# Fitting a nanobody to a bacterial nuclear transport factor 2 family protein

The nanobody covers a surface of this bacterial nuclear transport factor 2 family protein where strands, helices and loops meet. Aromatic side chains and prolines lie there among charged and polar groups.

Target sequence: MADHDATQLIDAYCAAWSEPDPGRRREILGGVWADGGTYTDPNVHAVGLDDLLAHIGSVVARRPGARVVRTSRVDVHHGLARFAWQVVQADGTALPEGLDLAEFTGDGRIRRIVGFFGPLAKA

Starting nanobody: EVQLVESGGGLVQPGGSLTLSCAASGFTFSEYIMAWYRQAPGKKRELVAFILGNGTTYYMDSVKGRFTISRDNAKNSVYLQMNSLRAEDTAVYYCAAIKDIGGYISWGQGTLVTVSS

In silico complex, binder last:
């Protein structure tokens, strides 16, 4: 999978987190999410598209007008990617940056997202 | 409902120290990211530091080594120890509670820190 293809998948994924309309969000995320794909962060583990959409929907409802912005290149090797992202609230306030690992299927869908909040802490 | 009450602001000379406190209620404190933001006159509110429930911290570059964020989950409180204060640290400091990444953010009322001779 080329870096360009992975970037398009990740940008669609971020767009789903930014989309206030549930129907449009399902179309965006469903176009890139693998059957049974998983999303995990420190607070939530979601399995499958419907579970993830329910979680995203609750999050988006709590932050109207916010956007998720990819803040790094998408680094890819062996069907695995890493990227950074940030929520920007409607009033321009930036929330803490996050770091994600993504895993892709051979047919170019996201099978797994693992997210961490914040940059790596210095020891 | 989520409530955040900041305290500890005041007037301090350059090179001085202050400790800000934020008392939280209305949510499961250990599950939230706690953060300090500040807003100087005429500027946008900016992230200063945050701390995860597991104690992982982050600082903006201009405060690293001078400020320390900490939390006491038993007391539902978050703190900001500010040392070696400079005039550019003058701002209203806000405590924030963040449910999850991309999620809900709640604000306190703010506490004024003035660093002046």
């Amino acid at each position: 999978m080329a870096d360009h293809d992975a970037t398009q998948l990740i940008d669609a994924y971020c767009a789903a987190w930014s989309e206030p309309d549930p129907g449009r969000r399902r179309e965006i995320l469903g176009g890139v999410w693998a059957d049974g794909g998983t999303y995990t962060d420190p607070n939530v583990h979601a399995v499958g598209l419907d579970d993830l959409l329910a979680h995203i929907g609750s999050v988006v409802a709590r932050r109207p007008g916010a956007r998720v912005v990819r803040t790094s290149r998408v680094d890819v090797h062996h069907g695995l990617a890493r990227f950074a992202w940030q929520v920007v609230q409607a009033d321009g306030t930036a929330l803490p940056e996050g770091l994600d690992l993504a895993e892709f299927t051979g047919d170019g869908r996201i099978r797994r997202i693992v997210g961490f909040f914040g940059p790596l802490a210095k020891a | 409902e989520v409530q955040l009450v900041e305290s500890g602001g005041g007037l301090v000379q350059p090179g001085g120290s202050l400790t800000l406190s934020c008392a939280a209620s209305g949510f499961t404190f250990s599950e939230y990211i706690m953060a300090w933001y500040r807003q100087a006159p005429g500027k946008k509110r900016e992230l200063v530091a945050f701390i995860l429930g597991n104690g992982t911290t982050y600082y903006m570059d201009s405060v690293k080594g001078r400020f320390t964020i900490s939390r006491d989950n038993a007391k539902n409180s978050v703190y900001l120890q500010m040392n070696s204060l400079r005039a550019e640290d003058t701002a209203v400091y806000y405590c924030a509670a963040i449910k999850d990444i991309g999620g809900y953010i709640s604000w306190g009322q703010g506490t004024l820190v003035t660093v002046s001779s």

Every structure and every effect on binding here is predicted by computer, not measured. Residues are numbered sequentially along each chain, without an antibody scheme, and CDR1 to CDR3 are the nanobody's binding loops. Each round makes one or more swaps in the working design, the best so far, and is compared with it.

## Round 1

Binder L52, in CDR2, rests against target F117. What does swapping L to M at position 52 do?

Result: The variant matches the starting design in silico and is not kept. M52 still meets F117, and binder I101 gains contact with target W17. One hydrophobic side chain seems to stand in for another here.

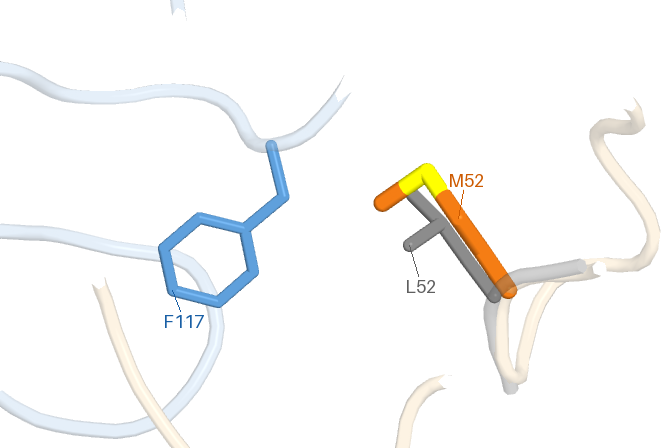
L to M at position 52 beside target F117, with the old side chain gray, the new one orange and the target blue. These views use one predicted model apiece and draw its polar contacts as dashes; the text counts only contacts that most of the models share.

## Round 2

Binder I33, in CDR1, also leans on target F117. How does I to F at position 33 fare?

Result: In silico it is a tie, so I33 stays. F33 touches F117 while binder L52 loses that contact, suggesting that the larger ring merely trades one contact for another.

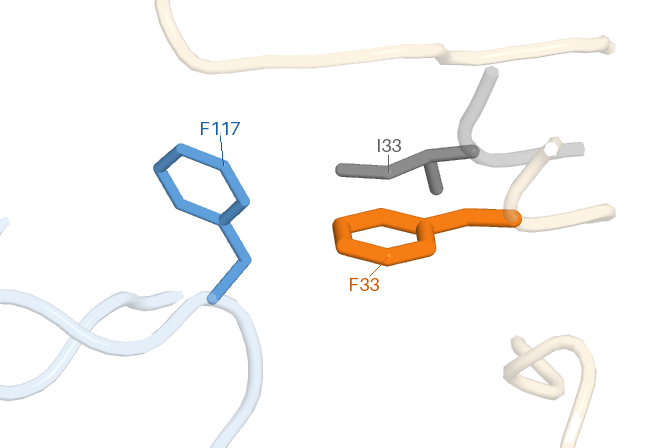
I to F at position 33, next to target F117.

## Round 3

The ring of binder F50, in CDR2, lies against target P96, G118 and P119. What follows from F to R at position 50?

Result: The swap heavily underperforms in silico and is dropped. The variant cannot be placed reliably on the target. A flexible, charged arginine is probably a poor substitute for a flat ring against prolines.

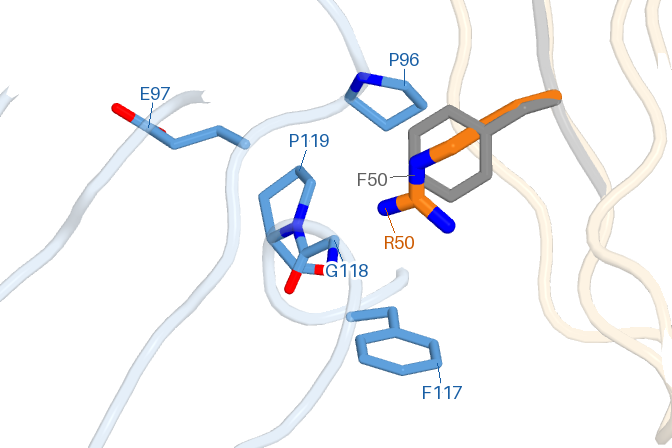
F to R at position 50, overlaid on the earlier design's pose, with target P96, E97, F117, G118 and P119.

## Round 4

Binder T57, in CDR2, only grazes target A121. Does T to A at position 57 matter?

Result: It outperforms the starting design in silico by a wide margin and becomes the working design. A57 has no consistent target contact, but its neighbour Y58 gains contacts with target G118 and A121 and a hydrogen bond to the backbone of P119. Binder I101 loses target F117. Trimming the threonine may act indirectly, letting CDR2 settle against the target loop.

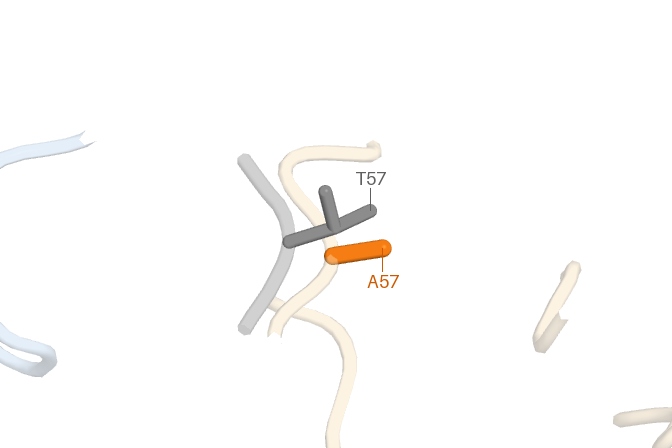
T to A at position 57, with no target residue near enough to draw.

## Round 5

Binder I101, in CDR3, now touches target W17 and W85, and its backbone hydrogen bonds to target R63. What comes of I to P at position 101?

Result: Proline outperforms isoleucine in silico and is carried forward. P101 keeps W85 and exchanges W17 and R63 for target P96 and F117. The backbones of binder K99 and G103 gain hydrogen bonds to target N43 and Q89 respectively, and binder D100 shifts from target V59 to F117. Proline restricts the backbone and may hold CDR3 in a shape that suits this surface.

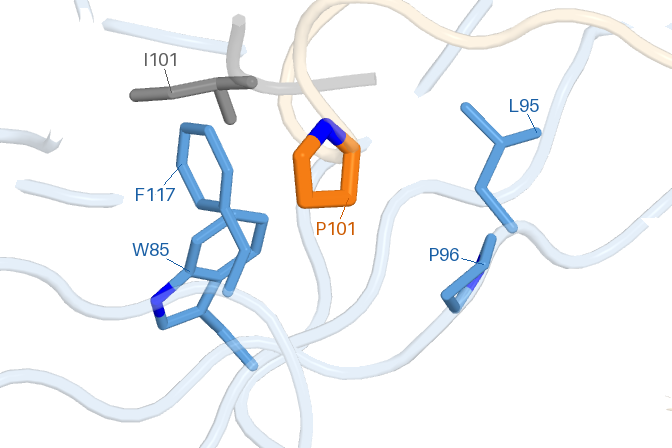
I to P at position 101, with the old binder overlaid on the new pose, near target W85, L95, P96 and F117.

## Round 6

Binder L52 still contacts target F117. With A57 and P101 in place, what does L to M at position 52 do?

Result: This time it underperforms sharply in silico, and L52 stays. M52 keeps F117, binder F50 gains target P119, and binder P101 loses target P96. These small shifts do not explain so large a drop, but the contrast with round 1 shows that a swap's outcome can depend on the surrounding sequence.

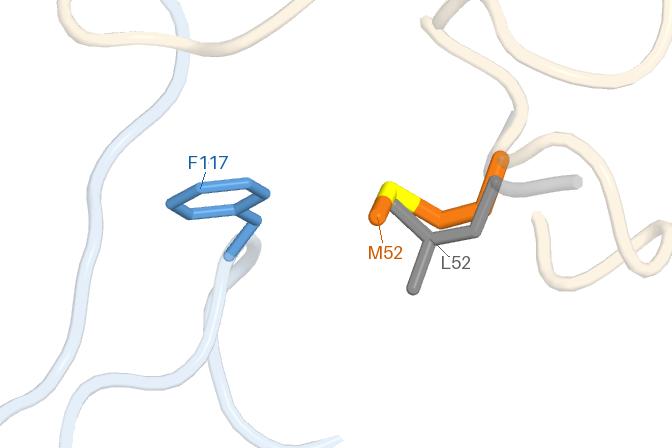
L to M at position 52, shown with target F117.

## Round 7

The backbone of binder K99, in CDR3, hydrogen bonds to target N43. How does the loop respond to K to P at position 99?

Result: The variant falls far behind, underperforming in silico, and K99 stays. P99 only brushes N43, binder P101 loses target P96, and binder G103 loses its bond to target Q89. Proline lacks a backbone NH and limits backbone angles, and either could disturb the loop's hydrogen bonds.

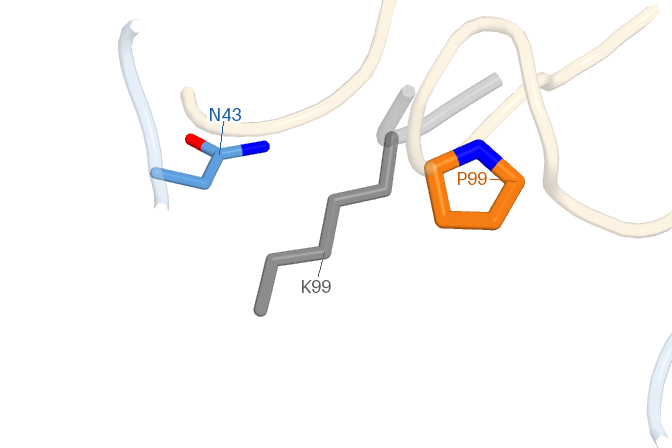
K to P at position 99, beside target N43.

## Round 8

In the working design, binder F50 sits against target P96 and G118. What is the effect of F to Y at position 50, which adds a hydroxyl?

Result: Tyrosine greatly underperforms in silico and is discarded. Y50 keeps P96 but touches target P119 instead of G118, and binder G103 loses its bond to target Q89. The hydroxyl gains no hydrogen bond to the target and may push the ring out of place.

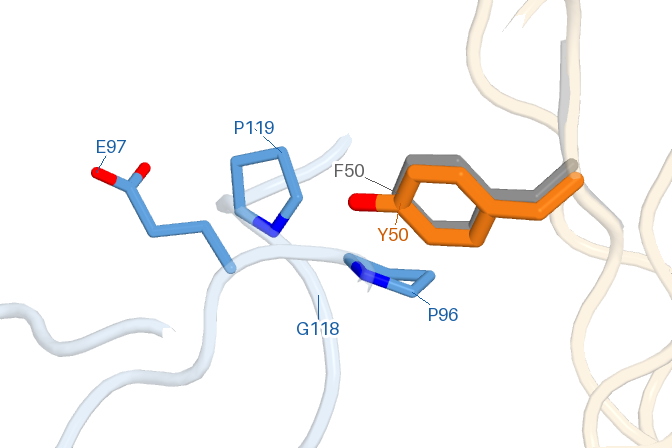
F to Y at position 50, with target P96, E97, G118 and P119.

## Round 9

Binder D100, in CDR3, touches target F117 and lies near the like charge of target D41. What happens with D to W at position 100?

Result: The swap underperforms in silico, so D100 remains. W100 reaches target W85, L95, P96 and F117, and its backbone bonds to N43. However, binder K99 loses its own bond to N43, and binder P101 leaves W85 and P96 for target D41. The bulky ring seems to gain its contacts by displacing its neighbours.

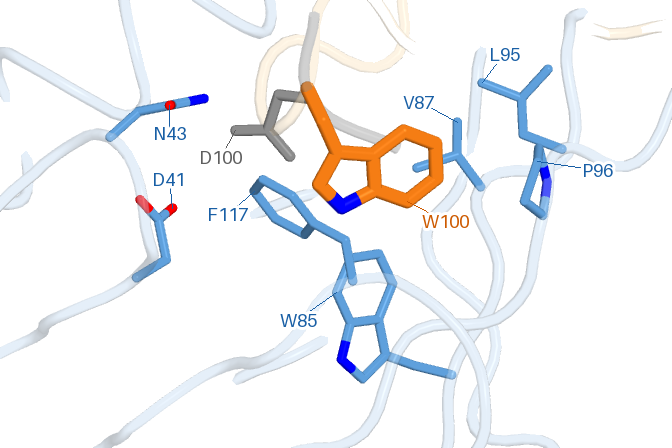
D to W at position 100, among target D41, N43, W85, V87, L95, P96 and F117.

## Round 10

Binder I98, in CDR3, nestles against target L95 and P96. What does I to W at position 98 bring?

Result: In silico it underperforms severely and is set aside. No dependable binding pose emerges, so there are no contacts to interpret. Tryptophan may simply be too large for the space.

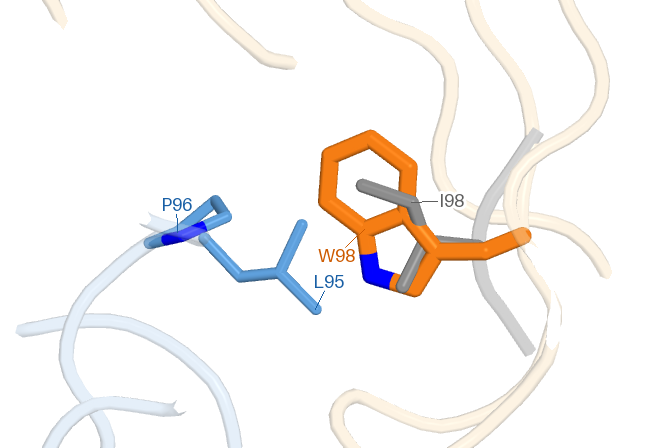
I to W at position 98, near target L95 and P96.

## Round 11

Binder I105, in CDR3, contacts target Q89 and L95. How does I to V at position 105 compare?

Result: Valine underperforms in silico, and I105 stays. V105 keeps L95 but loses Q89, and binder P101 loses target P96. Being one carbon shorter, valine probably supports the loop less well.

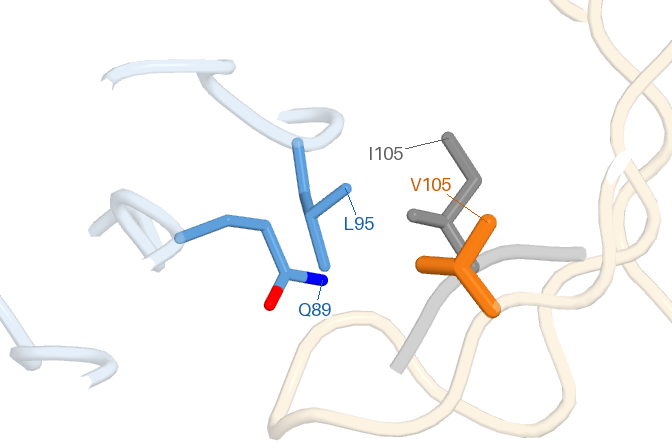
I to V at position 105, with target Q89 and L95.

## Round 12

In the binder's CDR2, L52 touches target F117, T56 grazes target A121, and Y58 contacts target G118, P119 and A121, with a hydrogen bond to the P119 backbone. In CDR3, the G102 backbone bonds to target R63. What happens on combining L to M at position 52, T to G at position 56, Y to D at position 58 and G to F at position 102?

Result: Together they outperform the working design in silico, and all four are carried forward. F102 keeps the R63 bond and fits against target W17, V59, W85, V87 and F117. M52 touches target F117 and G118, while G56 skims target P119, L120 and A121. D58 gives up the tyrosine's contacts and sits near the like charge of target E97.

Elsewhere, binder I33 moves from target F117 to P96 and binder F50 gains P119, while binder L47 loses P96 and binder K99 loses its N43 bond. Filling a hydrophobic pocket with F102 plausibly outweighs the losses, but the credit cannot be assigned to any one swap.

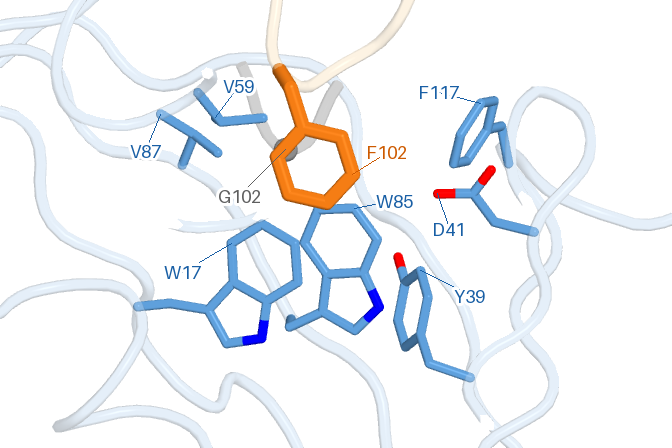
G to F at position 102, among target W17, Y39, D41, V59, W85, V87 and F117.

## Round 13

Binder N54, in CDR2, makes only glancing contact with target A121. What does N to D at position 54 change?

Result: The two designs perform alike in silico, so N54 stays. D54 also just skims A121, and binder F50 loses target G118. This position seems too peripheral for the added charge to count for much.

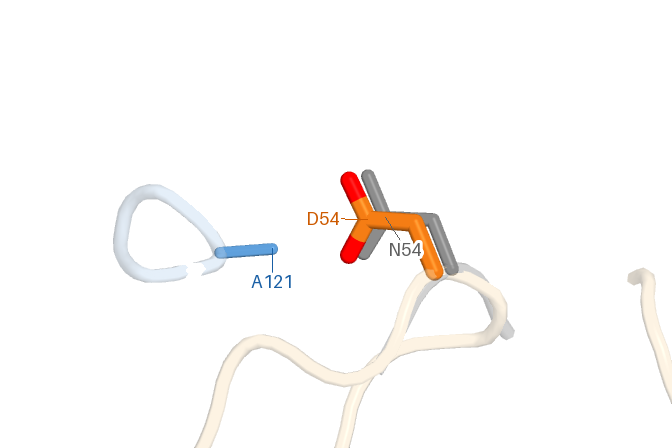
N to D at position 54, beside target A121.

## Round 14

Binder G56 skims target P119, L120 and A121. In CDR3, D100 touches target F117, F102 fills the pocket around target W17 and W85, and Y104 leans on target R63. How do G to D at position 56, D to S at position 100, F to I at position 102 and Y to F at position 104 fare together?

Result: By a large margin, the set underperforms in silico and is dropped. I102 keeps target W17, W85 and the R63 bond and adds V68, but loses V59, V87 and F117. D56 grazes only A121, S100 still touches F117, and F104 moves to target R62. Binder I33 also loses target P96. Poorer filling of the pocket is a likely cause, though any of the swaps may contribute.

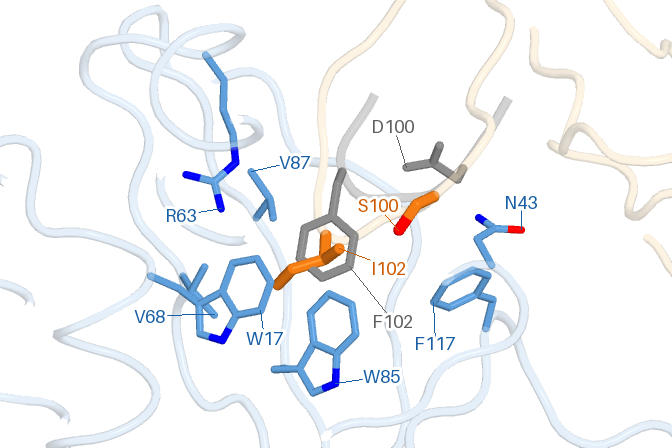
F to I at position 102 and D to S at position 100, with target W17, N43, R63, V68, W85, V87 and F117.

## Round 15

Binder I33 touches target P96, and binder F50 covers P96, G118 and P119. Binder F102 occupies the pocket, while its neighbour G103 lightly touches target R63, Q89 and L95. What comes of I to H at position 33, F to M at position 50, F to R at position 102 and G to S at position 103?

Result: This combination underperforms in silico and is not kept. H33 only brushes target F117, and M50 loses G118. R102 contacts target W17, Y39 and W85, keeps the R63 bond, hydrogen bonds to Y39 and forms a salt bridge with the target's own D100. S103 bonds to target R62. The new polar bonds may not repay the cost of burying a charge and losing hydrophobic contacts, but the swaps cannot be judged separately.

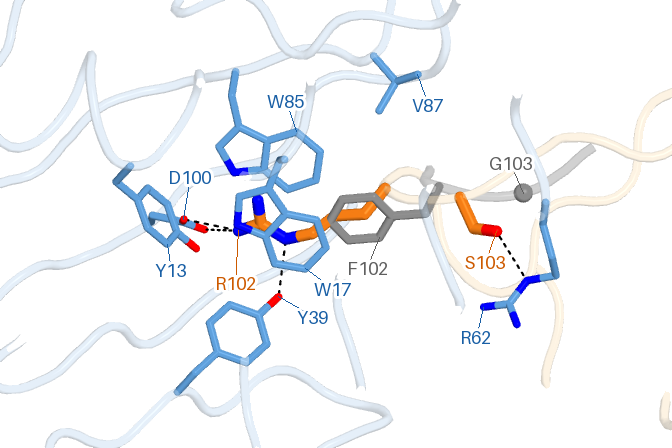
F to R at position 102 and G to S at position 103, with target Y13, W17, Y39, R62, W85, V87 and D100.

## Round 16

Binder F50 and M52 together cover target P96, F117, G118 and P119. Binder I98 meets target L95 and P96, and binder Y104 meets target R63. What follows from F to I at position 50, M to Y at position 52, I to M at position 98 and Y to N at position 104?

Result: The variant strongly underperforms in silico, leaving the working design unchanged. Y52 touches target F117, G118 and P119 and bonds to the E97 backbone. However, I50 and M98 each keep only P96, N104 merely grazes target R62, and binder F102 loses target V87. Thinner packing at several positions probably outweighs what Y52 adds.

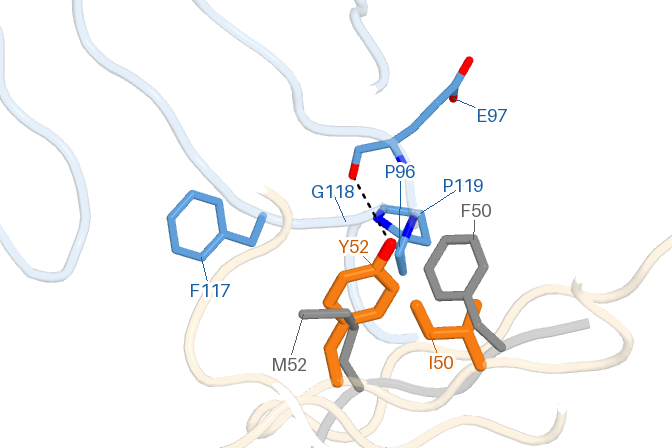
M to Y at position 52 and F to I at position 50, with target P96, E97, F117, G118 and P119.

## What this target wants from a binder

The best design comes from round 12 and far outperforms the start in silico. It carries M52, G56, A57, D58, P101 and F102, and its interface is predicted with confidence.

Final nanobody: EVQLVESGGGLVQPGGSLTLSCAASGFTFSEYIMAWYRQAPGKKRELVAFIMGNGGADYMDSVKGRFTISRDNAKNSVYLQMNSLRAEDTAVYYCAAIKDPFGYISWGQGTLVTVSS

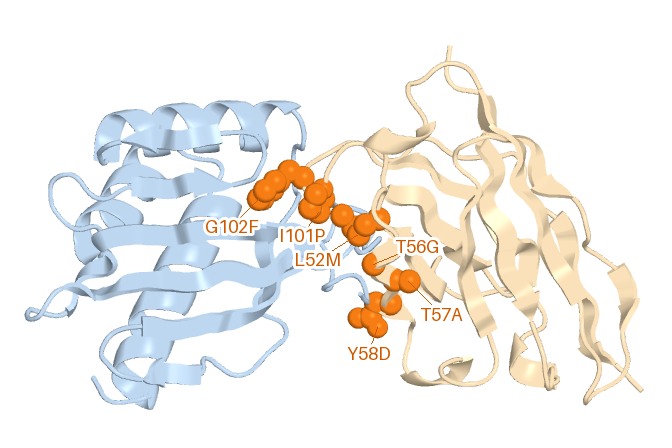
The whole final complex, with the target pale blue, the binder pale orange and the side chains that differ from the start as orange spheres.

The predictions favor a largely hydrophobic, closely fitted interface. In CDR3, they favor proline at 101 against target W85 and F117, and phenylalanine at 102 in the pocket lined by target W17, V59, W85, V87 and F117, although position 102 was only changed alongside others. Isoleucines at 98 and 105 suit the target loop around L95, while binder framework residues Y37 and W107 rest on target T93.

In CDR2, the predictions favor phenylalanine at 50 against target P96, G118 and P119, and a small alanine at 57, which appears to help indirectly. Binder position 52 offers a hydrophobic side chain to target F117, with the choice of leucine or methionine depending on context. Binder G56 and D58 have no demonstrated benefit of their own.

For predicted binding, avoid arginine or tyrosine at binder position 50, tryptophan at 98 or 100, proline at 99 and a shorter side chain at 105. Be wary, too, of any swap that gains contacts at its neighbours' expense.